Interviewer: The target is a post-transcriptional regulator from Bacillales, and the site is a helical surface with neighboring loops. The binder is an antibody Fv, numbered sequentially along each chain.

Target: MPEHELMQCIEELCNSKAREFRMYGYENVTGEQVWACVSENYRRGWPRLNRLVNDIISLKANRFMNWLMLSVYKDDDDKNEKK

Starting design: VH: DVQLQESGPSLVKPSQTLSLTCSVTGDSVTRLSWSWIRKFPGNRLEYMGFVLPSGVIFYNPSLKSRISITRDTSKNQYYLDLNSVTTEDTATYYCANAAMYYWGQGTLVTVSA VL: DIVLTQSPATLSVTPGNSVSLSCRASQSVGDYVHWYQQKSHESPRLLIKYASTRASGIPSRFSGSGSGTDFTLSINSVETEDFGMYFCQQIRVVPYTFGGGTKLEIK

Backbone model:
């Protein structure tokens, strides 16, 4: 299992997806954000390669933005000092 | 603590660009996520868009192609530009952080010939 | 877009009495609903986050409940400073949307 080569492939796929989202007008989206979104459900174990590739390729902009905004609300909530 | 203040014109003519500034004090404009919200006559609220610390931007699809949100870190400000306005863009405009704990006081912008 | 329908549009109440405000979503939003208060000539104020958690500094007479499509904001023993507009907002699906508001006024 060439973990290094797998991670490079994932990085390239996620960067390609991020470029797709930027073409839709979602400025400054990064492949790292795409990966964070896709891999959220992989905590116990990684899926087979074909499923992982499909998860990246099939990610829709609306699903990604929904995930991103929920993260923003959680992050802002954690950072805020009330009053 | 964090304070937000909107500034800009109160009257804009149809077809022009509505431009507003939000001045942020008490925190860096790049540390939190910032948004624009507007309230129409009749109390209807609309979430216009936001910008994240990373620079990722979301625009409400109903405003896409007309809206732009930008930041200036040296002035600690962020901005709204809304192109090609009509009388239906008459509203009170608010800046707020994305989680909406901090709000500006709001500025009424009237679009009228 | 997810439509939030608030009812009633206007609610008249004598101070000291309790009220409930309704917000219904056109599709399930889980518990991703916030509630805001806006008094005349003021900015909105976050009251309840995630359907039921009071925001910091919000009096305990305010409470929220619900999940899925039906949500309720309750105010026990309404005080004179509580009169104004109340809005629900869903944050499950972009674009985030608000309800049309309920005006709480003195009877």
């Amino acid at each position: 299992m060439p973990e290094h080569e797998l991670m490079q492939c994932i990085e390239e796929l996620c960067n390609s997806k991020a470029r797709e989202f930027r073409m839709y007008g979602y400025e400054n989206v990064t492949g790292e954000q795409v990966w964070a979104c896709v891999s959220e459900n992989y905590r116990r174990g990684w899926p087979r390669l074909n499923r992982l590739v499909n998860d990246i390729i099939s990610l829709k902009a609306n699903r990604f933005m929904n995930w991103l905004m929920l993260s923003v609300y959680k992050d802002d909530d954690d950072k805020n000092e009330k009053k | 603590d964090v304070q937000l203040q909107e500034s800009g014109p109160s009257l804009v003519k149809p077809s022009q660009t509505l431009s507003l500034t939000c001045s942020v004090t008490g925190d860096s404009v790049t540390r939190l996520s910032w948004s624009w919200i507007r309230k129409f006559p009749g109390n209807r609220l609309e979430y216009m868009g936001f910008v994240l610390p990373s620079g990722v931007i979301f625009y409400n699809p109903s405003l896409k192609s007309r809206i732009s949100i930008t930041r200036d870190t040296s002035k600690n400000q962020y901005y709204l530009d809304l192109n090609s306005v009509t009388t239906e863009d008459t509203a009170t405009y608010y800046c707020a952080n994305a989680a909406m704990y901090y709000w500006g006081q709001g500025t009424l912008v009237t679009v009228s010939a | 877009d997810i439509v939030l329908t608030q009812s009633p549009a206007t609610l008249s109440v004598t101070p000291g009495n309790s009220v409930s405000l309704s917000c219904r979503a056109s599709q399930s939003v889980g518990d991703y609903v916030h509630w805001y208060q806006q008094k005349s000539h003021e900015s909105p104020r976050l009251l309840i986050k995630y359907a039921s958690t009071r925001a910091s500094g919000i009096p305990s007479r305010f409470s929220g409940s619900g999940s899925g499509t039906d949500f309720t904001l309750s105010i026990n023993s309404v005080e004179t400073e509580d009169f104004g507009m109340y809005f629900c907002q869903q944050i499950r699906v972009v674009p985030y949307t608000f309800g049309g508001g309920t005006k709480l006024e003195i009877k």

How is each change judged?

Designer: Its effect is inferred from a predicted complex, so structures and outcomes alike are computed, not measured.

Interviewer: What does heavy-chain A99K do?

Designer: Ala99 rests against target Asp76 and hydrogen-bonds to it through the backbone. The change is computed to be unfavorable. No reliable pose emerges, so contacts cannot explain why.

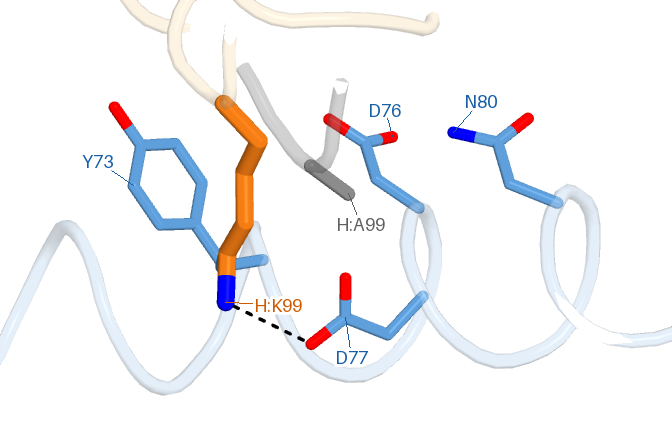
Heavy-chain A99K near target Tyr73, Asp76 and Asp77, with the old side chain gray, the new one orange and target residues blue. Dashes in these pictures mark polar contacts in a single prediction; some don't hold up in repeat predictions, and the text doesn't count them.

Interviewer: And heavy-chain I57V?

Designer: Ile57 shares a backbone-to-backbone hydrogen bond with target Glu27. Predicted affinity is about level, and valine's placement is uncertain. The starting design stays.

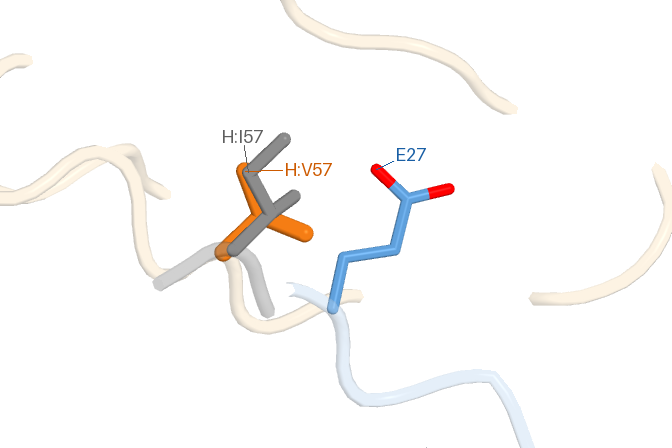
Heavy-chain I57V beside target Glu27.

Interviewer: What about heavy-chain G55A with light-chain R92K+V93E?

Designer: Gly55 makes a backbone hydrogen bond to target Asn28; Arg92 and Val93 graze target Asn66. The calculation is indifferent, so none is kept. Ala55 preserves its bond, and Lys92 and Glu93 engage Asn66, but packing lost elsewhere may offset that.

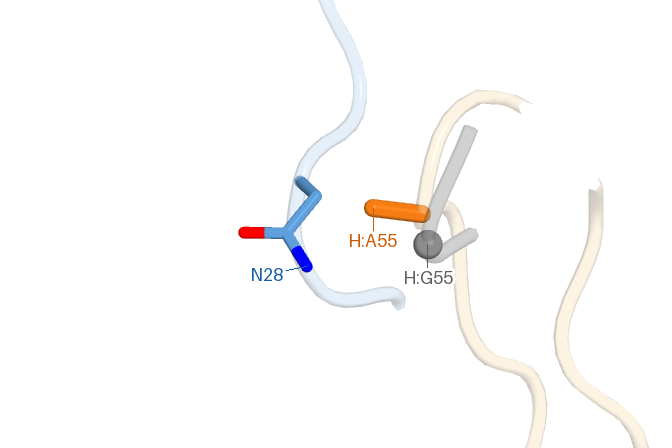
Heavy-chain G55A beside target Asn28.

Interviewer: Suppose heavy-chain G55Y comes with light-chain Y50L?

Designer: Gly55 has that Asn28 bond, while Tyr50 skims target Tyr73, Lys74 and Asp77. Predicted affinity falls. Without a dependable pose, the cause stays open, and either change could be responsible.

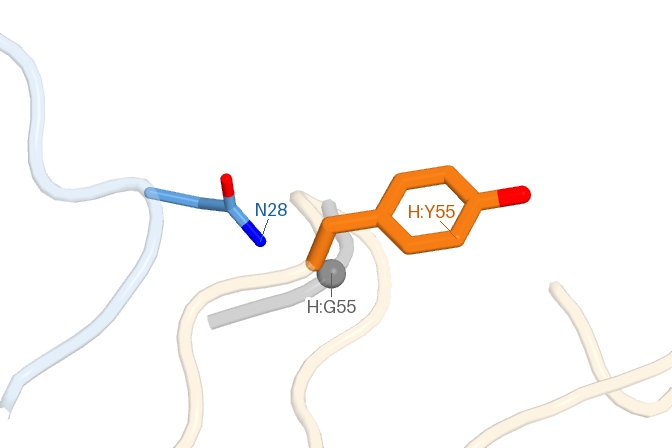
Heavy-chain G55Y beside target Asn28.

Interviewer: How does light-chain Y96P fare?

Designer: Tyr96, in CDR-L3, lies against target Met69 and Tyr73. The modelled interface improves greatly, making this the best design so far. Pro96 touches only Met69, and heavy-chain contacts rearrange: Asp27 gains a salt bridge to target Lys83 and Ser33 a backbone bond to target Asp76, while some other bonds disappear. Replacing a bulky aromatic with a compact, rigid ring may let the target settle differently.

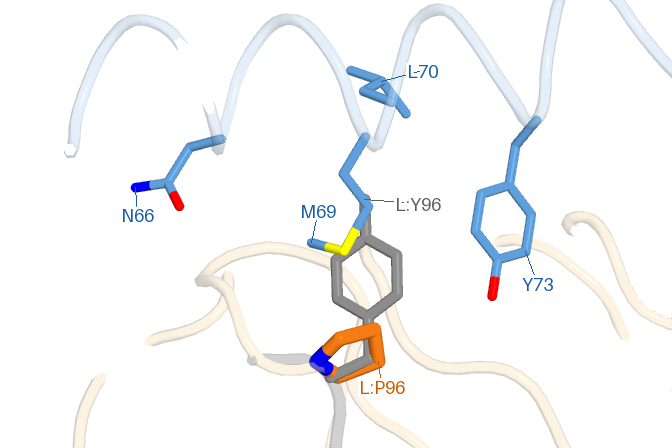
Light-chain Y96P among target Asn66, Met69, Leu70 and Tyr73.

Interviewer: On that design, what comes of heavy-chain L32R+A98L+A99K?

Designer: Leu32 contacts target Asp76 and Lys79. Both alanines make backbone bonds to Asp76, and Ala99 also leans on it and target Tyr73. Predicted affinity rises, and all three changes carry forward.

Arg32 only brushes target Asp77, but Leu98 and Lys99 both cover target Val72 and Tyr73, with hydrogen bonds involving the backbone. Their longer carbon chains plausibly suit this hydrophobic patch. No single change can take the credit, though A99K, unfavorable alone earlier, is evidently acceptable in this setting.

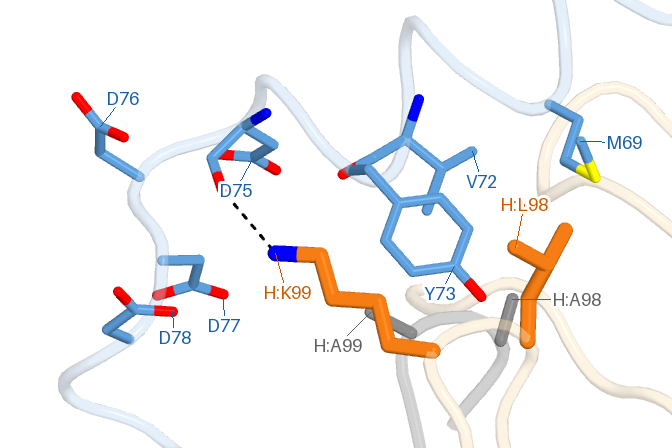
Heavy-chain A98L+A99K near target Val72, Tyr73, Asp76 and Asp77.

Interviewer: What about heavy-chain L52M with light-chain Y50R?

Designer: Leu52 meets target Leu68, and Tyr50 just reaches target Tyr73. The modelled interface is comparable, so neither change is adopted. Met52 adds target Val72, but heavy-chain Ser33 loses it, possibly an even trade. Arg50 finds no lasting partner.

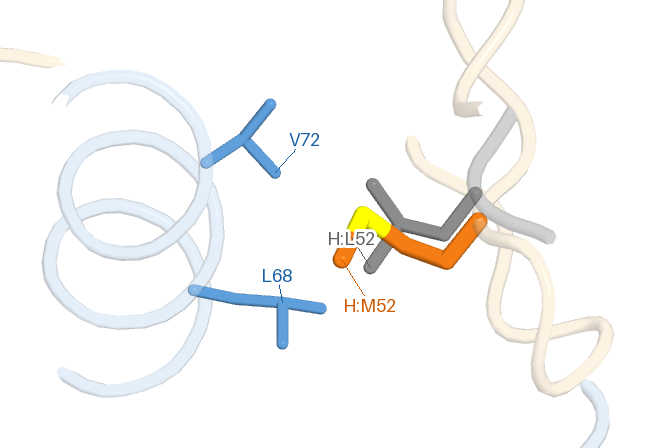
Heavy-chain L52M beside target Leu68 and Val72.

Interviewer: And light-chain A55E+V94T?

Designer: Ala55 has no stable contact. Val94 touches target Asn62, Met65, Asn66 and Met69, with a backbone bond to Asn66. Predicted affinity hardly moves, and the pair is dropped. Glu55 stays unengaged; Thr94 adds a hydrogen bond to Asn66 but leaves Asn62 and Met65, perhaps canceling the gain.

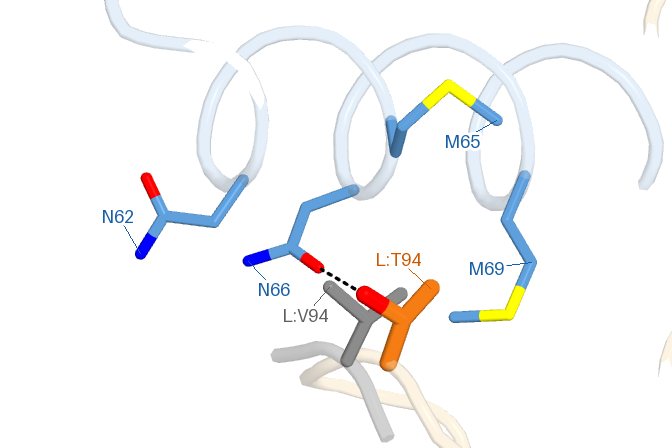
Light-chain V94T among target Asn62, Met65, Asn66 and Met69.

Interviewer: What happens with light-chain P96G?

Designer: Pro96 sits against target Met69. Glycine is disfavored by the calculation. It loses that contact and probably loosens the loop. With tyrosine also behind proline, this position seems to want a compact side chain that still reaches the methionine.

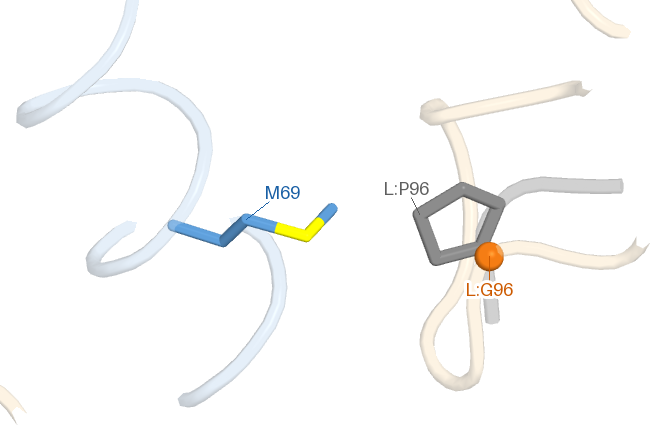
Light-chain P96G beside target Met69.

Interviewer: How about heavy-chain Y101T with light-chain V33L?

Designer: Tyr101 rests on target Glu81, while Val33 has no regular target contact. The pair is computed to be neutral and is left out. Neither new residue engages the target, and light-chain Lys49 loses its salt bridge to Glu81, suggesting these contacts matter little.

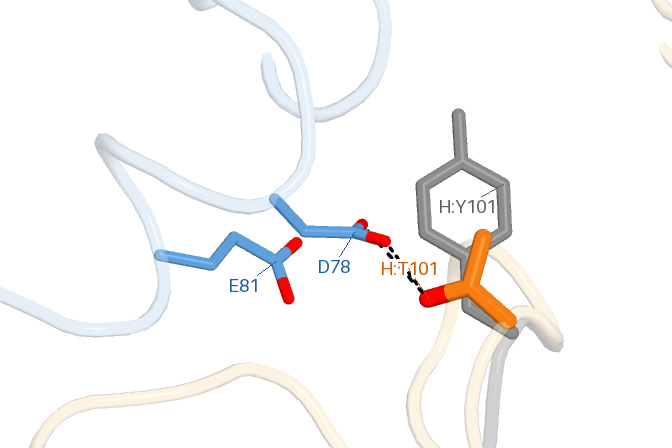
Heavy-chain Y101T near target Asp78 and Glu81.

Interviewer: What does heavy-chain S33I do?

Designer: Ser33, in CDR-H1, touches target Val72. The modelled interface deteriorates sharply. Ile33 reaches both Val72 and target Met69, but heavy-chain Leu98 and Lys99 lose their packing against Val72, and light-chain Pro96 loses Met69. The branched side chain probably crowds out better-placed neighbors.

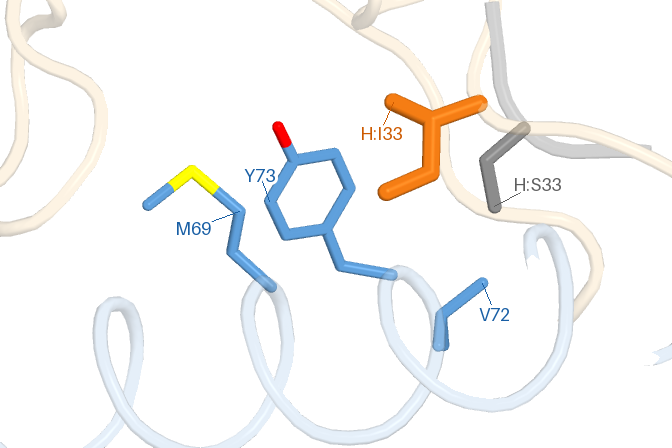
Heavy-chain S33I near target Met69, Val72 and Tyr73.

Interviewer: And light-chain S56L?

Designer: Ser56 lightly touches target Glu81 and Lys83. Predicted affinity is essentially unchanged, so serine stays. Leu56 lies along target Lys82 and Lys83, but this charged, probably mobile chain end may offer little hydrophobic burial.

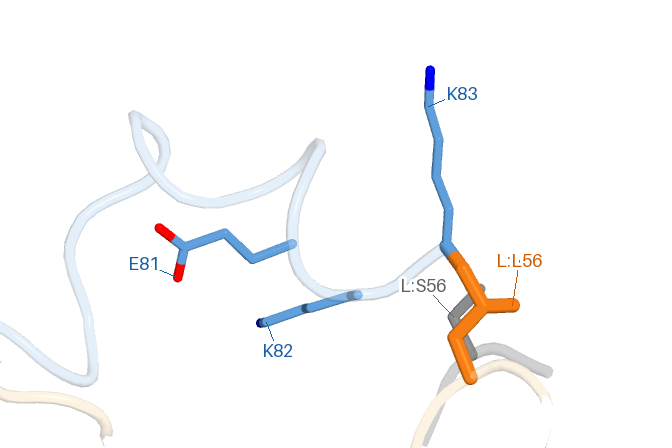
Light-chain S56L near target Glu81, Lys82 and Lys83.

Interviewer: What of the trial combining heavy-chain L98Y+K99L with light-chain R92K?

Designer: Leu98 and Lys99 hold target Val72 and Tyr73 through packing and hydrogen bonds; Arg92 grazes target Asn66 and Leu70. The combination is computed to be strongly unfavorable. The pose shifts, Tyr98 meets target Met69 instead, and Leu99 keeps its packing and adds target Asp76, but both hydrogen bonds vanish. Lys92 remains marginal. Since R92K appears earlier in a neutral trial, the CDR-H3 changes are the likelier cause.

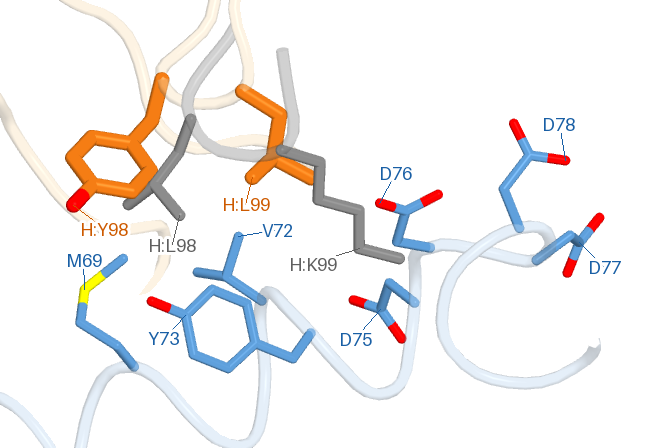
Heavy-chain L98Y+K99L near target Met69, Val72, Tyr73 and Asp76.

Interviewer: How does heavy-chain P53S with light-chain V93D fare?

Designer: Pro53 has no persistent contact, and Val93 leans on target Asn66. The pair is favored by the calculation and gives the best design so far. Asp93 keeps the packing and adds a hydrogen bond, as a carboxylate can with asparagine's amide. That may explain the gain, although Ser53, still off the target, could alter its loop's shape.

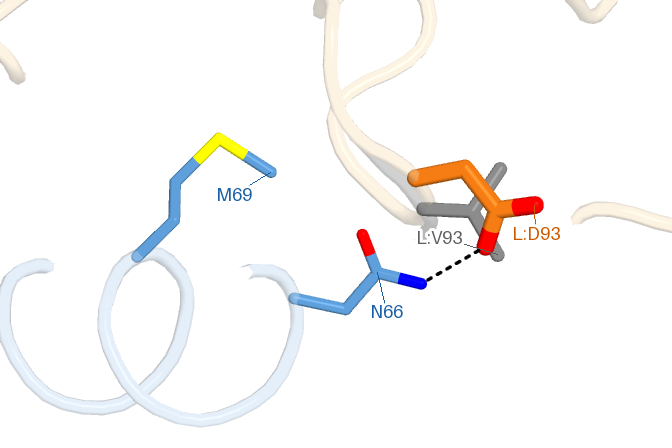
Light-chain V93D near target Asn66 and Met69.

Interviewer: And heavy-chain L98K with light-chain Y50G+S56D?

Designer: Leu98 contacts target Val72 and makes a backbone bond to target Tyr73, which Tyr50 brushes. Ser56 touches target Lys83 and bonds to its backbone. Predicted affinity falls steeply. Lys98 leaves Val72 for target Met69 and Tyr73, while Gly50 and Asp56 disengage. Putting charge against a hydrophobic patch may be costly, but this trial does not separate the changes.

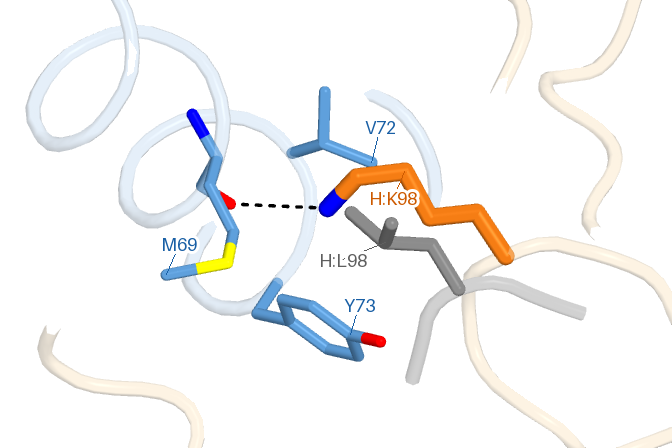
Heavy-chain L98K near target Met69, Val72 and Tyr73.

Interviewer: Which design is best overall?

Designer: The one carrying heavy-chain L32R+P53S+A98L+A99K and light-chain V93D+Y96P. Its modelled interface is far better than the starting one, though predicted with only moderate confidence.

Final design: VH: DVQLQESGPSLVKPSQTLSLTCSVTGDSVTRRSWSWIRKFPGNRLEYMGFVLSSGVIFYNPSLKSRISITRDTSKNQYYLDLNSVTTEDTATYYCANLKMYYWGQGTLVTVSA VL: DIVLTQSPATLSVTPGNSVSLSCRASQSVGDYVHWYQQKSHESPRLLIKYASTRASGIPSRFSGSGSGTDFTLSINSVETEDFGMYFCQQIRDVPPTFGGGTKLEIK

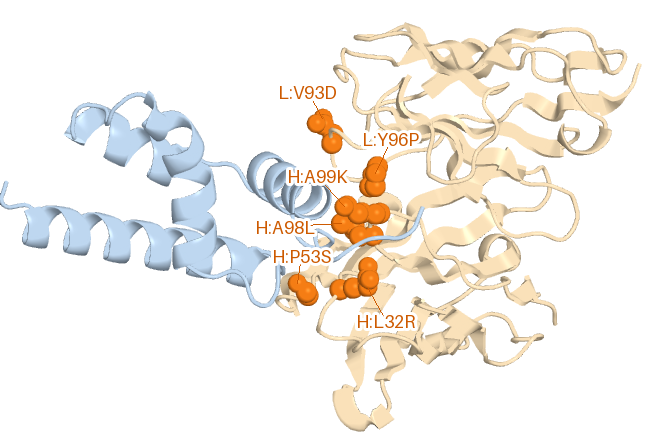
The final complex, with the target pale blue, the binder pale orange and side chains that differ from the start as orange spheres.

Interviewer: What does this target want from a binder?

Designer: The predictions favor close, uncrowded coverage of the target's helical patch of Met65, Leu68, Met69, Val72 and Tyr73. Heavy-chain Phe50, Leu52 and Phe58 and light-chain Ile91 and Val94 supply hydrophobic packing. The clearest preferences are compact proline at light-chain 96 and small serine at heavy-chain 33.

On evidence from combined changes, they also favor leucine at heavy-chain 98, lysine at heavy-chain 99, which forms a salt bridge with target Asp77 in the final model, and a short hydrogen-bond acceptor at light-chain 93 facing target Asn66.

They disfavor tyrosine or glycine at light-chain 96, branched bulk at heavy-chain 33, and the combinations placing an aromatic or charged residue at heavy-chain 98. Extra packing against the target's charged tail brings little predicted benefit.